Substitutions in a Minibinder Directed at a Head-Tail Adaptor Protein

The target was a head-tail adaptor protein, or possibly one domain of it.

Target sequence: MGREADSASRLLAKNGELVTIQFPGSPSYDPVTGAAAAVQAATSVAANGYPAAYTSANIDGTVIRQNDIRLLLELISPRPIRGCLAVVDGVTYQVLDVQAIRKEAADVMFICQIRAS

Starting binder sequence: DEEAEREVREVLHYGPSNEDNPAIVRRTIRRLERMARAGSRSPRFRARARSALSFFRFYVSIMADHARQRR

Here is the predicted structure of the unmutated complex.
């Protein structure tokens, strides 16, 4: 973890709020029988984030909508991807896009576009 | 301090999506600086404003570095 990523986490802890990223489950197989098991339970990662608004200049009604949230998020593992859920202030959002923000080829934080389902 | 939190959130509602607009960046920084120096407000209010200022300056700096690396 680089110094900038550490700084991002500290500042988000002081200025943001705790959010939860939910990763979808995956299928599993019984190693004895080879039969498909039930989908593994979704996993959750708690992280510090800051939910900001998109500017009116960015809102086009199709890709970025008025009520979408620009979630600034500290680094987590695994990386969030489209298809994850984000829980912010008790409300569940779909993650539509994730951008890794980098300095000198090292990740510093993520910016997630999230939308209420 | 609920008052400080409310005012900081109002100031930073659009700030982290306007990092490429110099006028908005300057206005946001100036407002947070004024809040951080407001002698009529509590020390907790001023400290919260200083924290928000540090956060916003960091954000703007990192976004500028990121944009340069994508040339």
């Amino acid at each position: 973890m680089g110094r900038e990523a550490d700084s991002a986490s500290r500042l988000l802890a002081k200025n943001g709020e705790l959010v939860t990223i939910q990763f979808p489950g995956s299928p599993s197989y019984d190693p004895v029988t080879g039969a498909a098991a039930a989908v593994q339970a979704a996993t959750s990662v708690a992280a510090n984030g800051y939910p900001a608004a998109y500017t009116s200049a960015n809102i086009d009604g199709t890709v970025i909508r008025q009520n979408d949230i620009r979630l600034l998020l500290e680094l987590i593992s695994p990386r969030p991807i489209r298809g994850c859920l984000a829980v912010v202030d008790g409300v569940t959002y779909q993650v539509l896009d994730v951008q890794a923000i980098r300095k000198e080829a090292a990740d510093v934080m993520f910016i997630c576009q999230i939308r209420a389902s | 301090d609920e008052e400080a939190e409310r005012e900081v959130r109002e100031v930073l509602h659009y700030g982290p999506s306007n990092e490429d607009n110099p006028a908005i960046v300057r206005r946001t920084i100036r407002r947070l600086e004024r809040m951080a120096r407001a002698g009529s407000r509590s020390p907790r209010f001023r400290a919260r404003a200083r924290s928000a200022l540090s956060f916003f300056r960091f954000y703007v700096s990192i976004m500028a570095d990121h944009a340069r690396q994508r040339r």

All structures and all changes in binding described here came from computation, and none was measured.

1. The substitution I62->L, in helix 3 of the starting binder, was predicted to leave the stability of the complex essentially unchanged. Isoleucine had rested against target E4 and V108, whereas leucine met V108, I101 and M109. Either aliphatic side chain apparently suited this largely nonpolar patch, and the starting design remained the template.

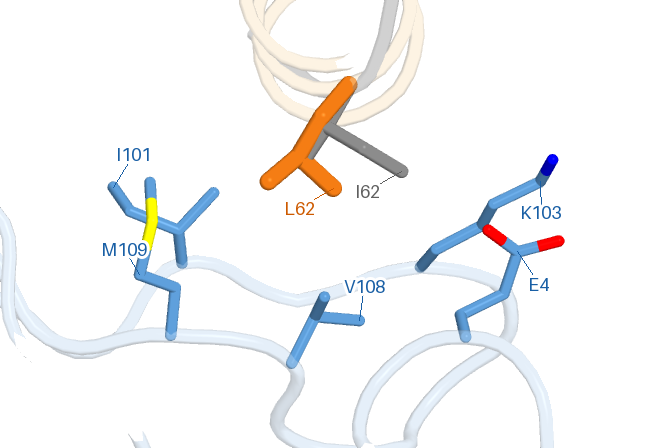
The I62->L site with target E4, I101, K103, V108 and M109, showing the old side chain in gray, the new one in orange and target residues in blue. These views use one predicted model apiece and draw its polar contacts as dashes; the description keeps to bonds found in a majority of the models.

2. D65->L, also in helix 3, was predicted to destabilize the complex. Leucine touched target I101 and K103 but could not reproduce the aspartate's salt bridge with K103. The binder also moved, and its helix 1 lost interactions with target E17, Y50 and A53. The charge pair may have helped to hold the binder in position.

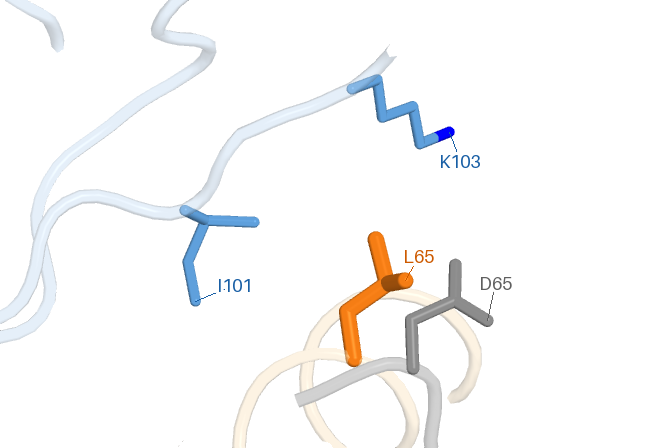
D65->L beside target I101 and K103, with the old binder superimposed on the new pose.

3. Destabilization was also predicted for P16->A in helix 1. Proline had lain against target Y50, A52 and L72, with its backbone hydrogen-bonded to target R70, while alanine retained only Y50. The binder settled differently, and its H13 lost hold of target A53. A methyl group was probably too small to occupy this hydrophobic site.

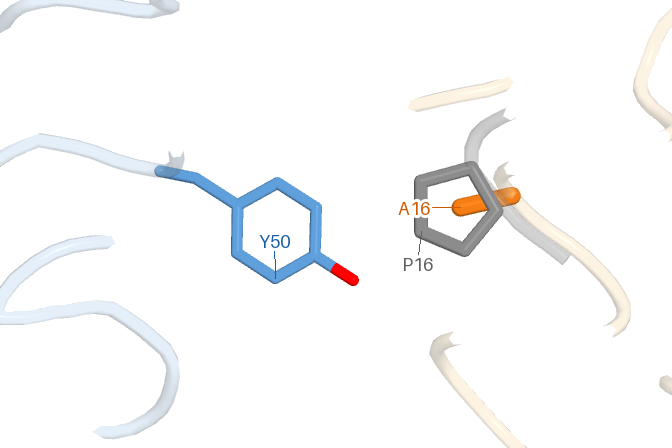
P16->A and target Y50, with the old binder overlaid on the new pose.

4. The mutant carrying I62->A was predicted to form a less stable complex than the template. Alanine only grazed the target's I101, V108 and nearby residues, and binder F58 lost its contact with V108. Since leucine had been tolerated here, the position seemed to require nonpolar bulk more than a particular branching pattern.

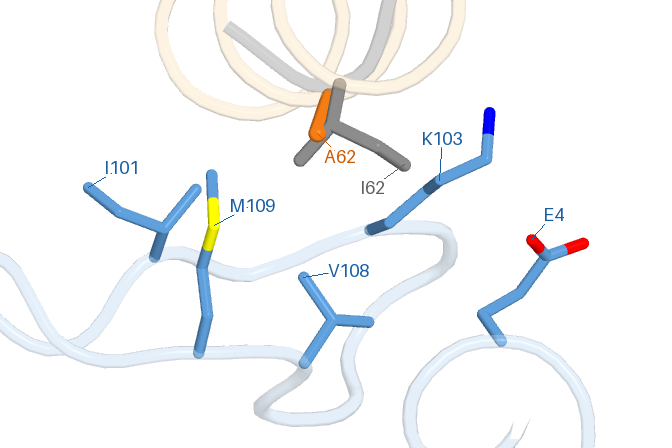
I62->A among target E4, I101, K103, V108 and M109.

5. F55->L, in helix 3, was predicted neither to stabilize nor to destabilize the complex. Phenylalanine had contacted target L11, L12, N15 and Y50, and leucine preserved all but L12. An aromatic ring therefore appeared dispensable, although the template kept F55.

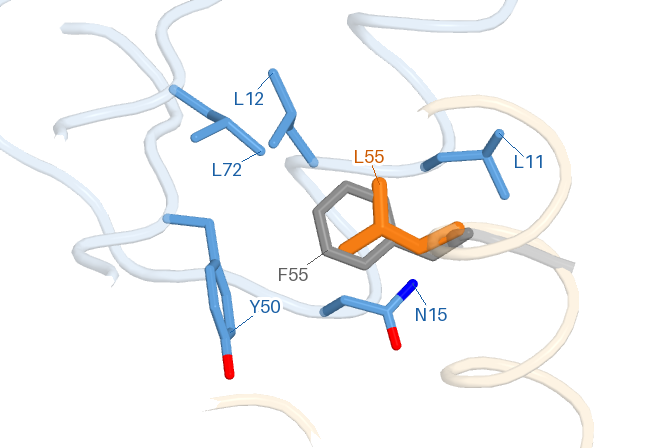
F55->L with target L11, L12, N15, Y50 and L72.

6. E19->Y, in the loop after helix 1, was predicted to stabilize the complex. Glutamate had formed a salt bridge with target R70, which tyrosine merely brushed. The backbone hydrogen bond from binder P16 to that arginine also disappeared, as did the contact of binder M63 with target I111. These losses did not explain the gain, but they suggested that the salt bridge was expendable. This mutant became the template.

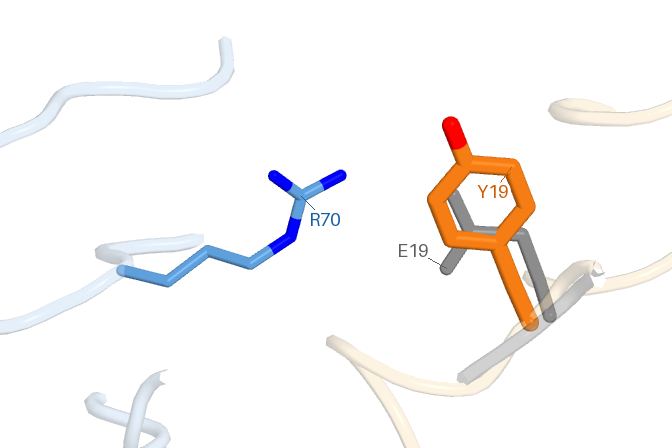
E19->Y next to target R70.

7. Introducing P16->I into the new template was predicted to stabilize the complex further. Proline had by then been touching target A52 and L72, whereas isoleucine lay against Y50 and L72. Binder H13 and Y14 left target A53, and H13 instead leaned on Y50 and hydrogen-bonded to both Y50 and the backbone of P51. Taken with the alanine result, this suggested that the site favored a larger hydrophobic side chain, although removing proline's backbone constraint may also have contributed. The template now carried Y19 and I16.

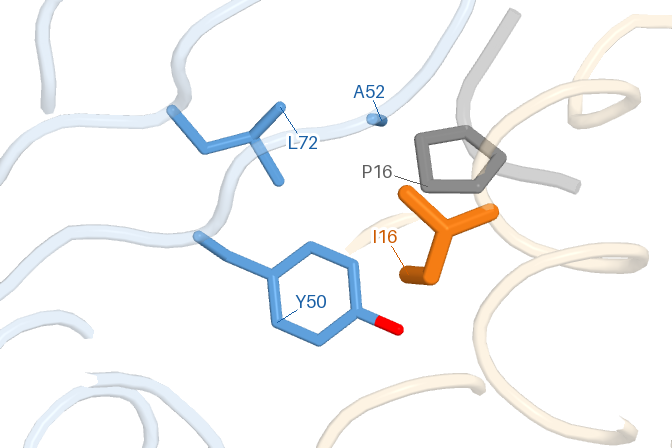
P16->I with target Y50, A52 and L72.

8. No appreciable change in stability was predicted for Q69->S, near the end of helix 3. In the template, glutamine only skimmed target residues R102 to A105, and the shorter serine made no lasting contact. There was evidently little to lose at this edge of the interface, and Q69 was retained.

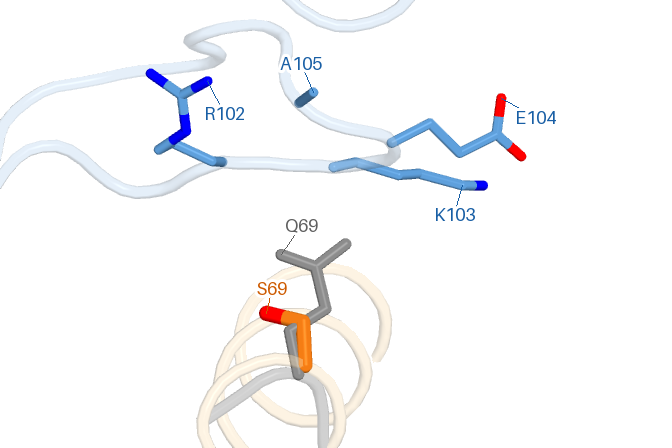
Q69->S near target R102, K103, E104 and A105.

9. F58->L, in helix 3, was predicted to destabilize the complex severely. The ring had spanned S7, A8 and L11 on the target's helix and V108 on one of its strands, but leucine reached only A8 and L11. Hydrogen bonds from binder H13 and H66 to the target backbone were also lost, and new contacts elsewhere did not compensate. The broad ring was probably needed to bridge helix and strand.

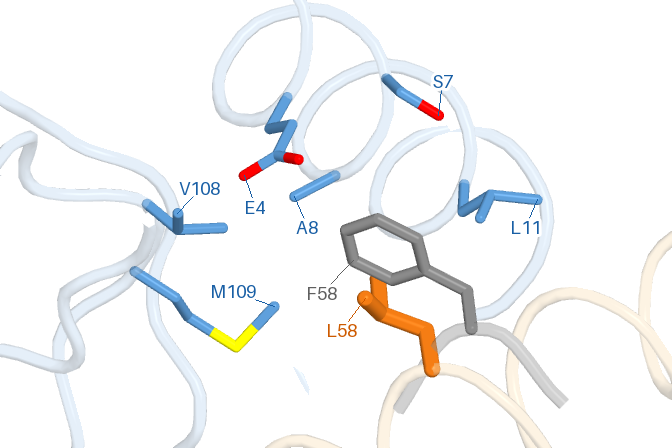
F58->L among target E4, S7, A8, L11, V108 and M109.

10. The neighboring substitution Y59->E was predicted to make the complex less stable. Glutamate still touched target L72 and M109, as tyrosine had, but it placed a carboxylate against nonpolar side chains, presumably at a cost in desolvation. Further along the helix, binder M63 lost its contact with target I101, and binder D65 lost its salt bridge with K103.

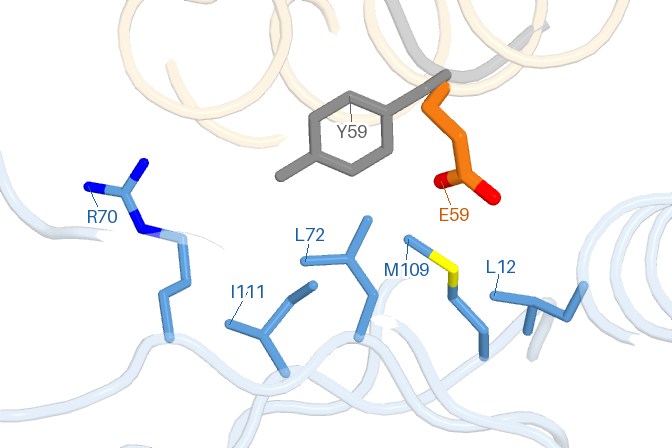
Y59->E with target L12, R70, L72, M109 and I111.

11. F55->L, now made in the template containing I16 and Y19, was again predicted to be neutral. Leucine kept target L11 and N15 but this time lost Y50 as well as L12, and binder H13 gave up its hydrogen bond to target P51. Position 55 thus tolerated a smaller hydrophobic residue in both backgrounds, unlike position 58. Phenylalanine stayed in the template.

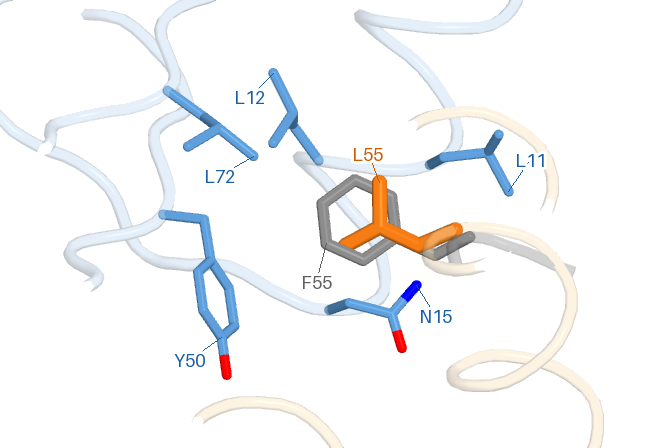
F55->L in the later template, with target L11, L12, N15, Y50 and L72.

12. The complex was predicted to be destabilized by F58->K, though less severely than by leucine. Lysine kept the contact with target L11 and formed a salt bridge with target E4, but it gave up S7, A8 and V108. The charge pair may have offset part of the loss, yet neither replacement covered the surface that the ring had occupied.

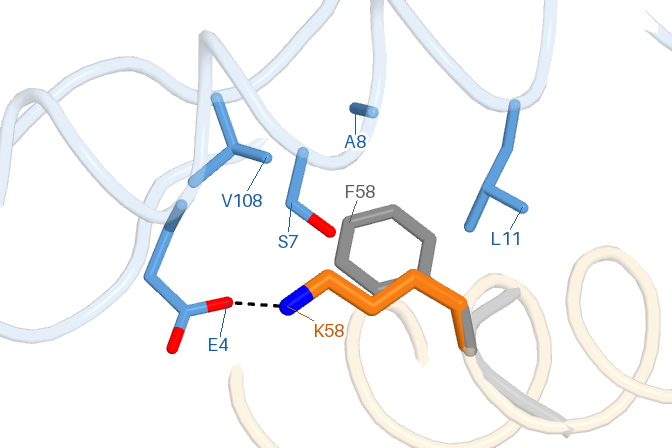
F58->K with target E4, S7, A8, L11 and V108.

13. Binder R70->K, at the tip of helix 3, had no notable effect on predicted stability. Arginine had only marginal contact with target Q99, and lysine had no persistent partner. The exchange preserved the charge at a peripheral position and was not carried forward.

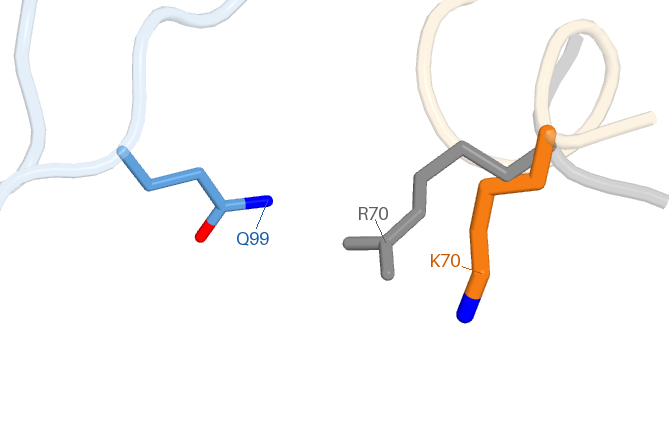
Binder R70->K near target Q99.

14. With Y59->F, the complex was predicted to be about as stable as with the template. Phenylalanine maintained the contacts with target L72 and M109 and added I111, which binder M63 also reached. Given the result with glutamate, the nonpolar ring seemed to matter here and the hydroxyl did not. The template retained Y59.

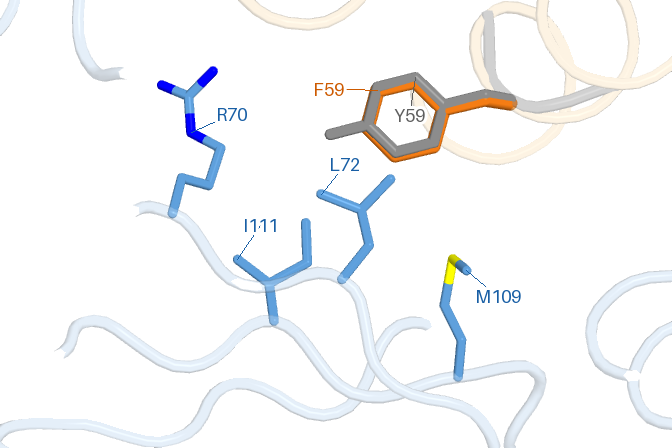
Y59->F with target R70, L72, M109 and I111.

15. H13->F, in helix 1, was likewise predicted to leave stability much as it was. Phenylalanine kept both the backbone hydrogen bond to target Y50 and the packing against it, and it exchanged histidine's hydrogen bond to P51 for contacts with A52 and A53. The added packing may have balanced the lost polar interaction, and H13 remained.

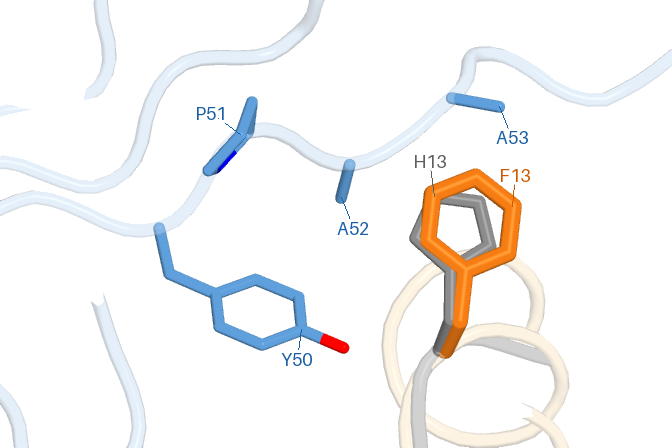
H13->F beside target Y50, P51, A52 and A53.

16. Predictions for Q69->R showed neither stabilization nor destabilization. Like glutamine, arginine made only glancing contact with target R102, K103 and E104, and it formed no salt bridge with E104. Together with the serine mutant, this suggested that the position contributed little, and the template was unchanged.

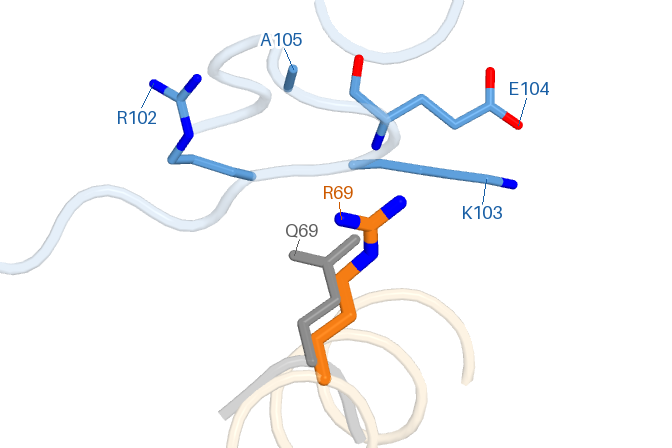
Q69->R near target R102, K103, E104 and A105.

17. D20->E, in the loop after helix 1, was predicted to make little difference to the stability of the complex. Aspartate had no consistent partner, while the longer glutamate reached a hydrogen bond with target N58. Such a bond, probably exposed to water, may have been worth little, and the substitution was not adopted.

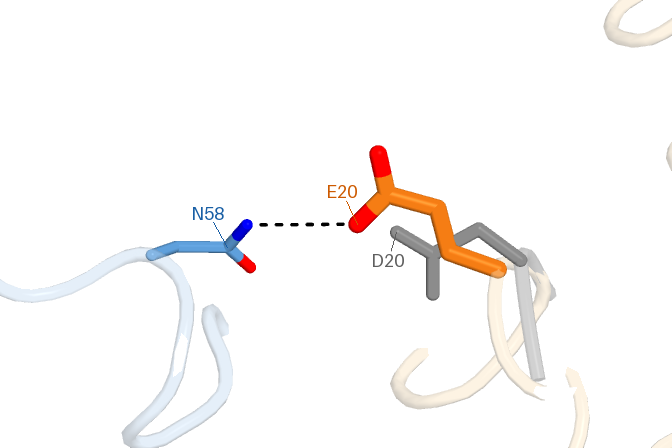
D20->E with target N58.

The best design overall was the template carrying P16->I and E19->Y. It was predicted to form a more stable complex than the starting binder, and its interface was modelled with confidence.

Final binder sequence: DEEAEREVREVLHYGISNYDNPAIVRRTIRRLERMARAGSRSPRFRARARSALSFFRFYVSIMADHARQRR

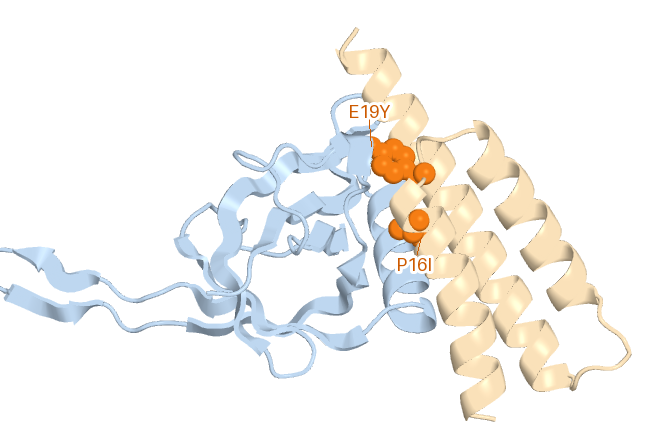
The whole final complex, with the target in pale blue, the binder in pale orange and the side chains that differ from the start as orange spheres.

Overall, the predictions favored a binder that covered the target's nonpolar surface with sufficiently large side chains. In helix 3, position 58 was best served by phenylalanine, spanning target S7, A8, L11 and V108. Position 59 favored an uncharged aromatic ring against L72 and M109, and position 62 a bulky aliphatic residue near V108, while position 55 accepted either phenylalanine or leucine beside L11. In helix 1, isoleucine was preferred at position 16, against target Y50 and L72, and position 13 accommodated histidine or phenylalanine alongside Y50.

Among the polar positions, the predictions favored keeping binder D65 paired with target K103. In contrast, tyrosine was preferred to the salt-bridging glutamate at position 19, for reasons that remained unclear. Binder S51 and A52 hydrogen-bonded to target N15, and binder H66 to target Q99 and R102, but these positions were never varied. The changes to avoid, according to the predictions, were alanine at 16 or 62, loss of the ring at 58, a negative charge at 59 and leucine in place of the acid at 65. The substitutions tried at the peripheral positions 20, 69 and 70 offered no predicted advantage.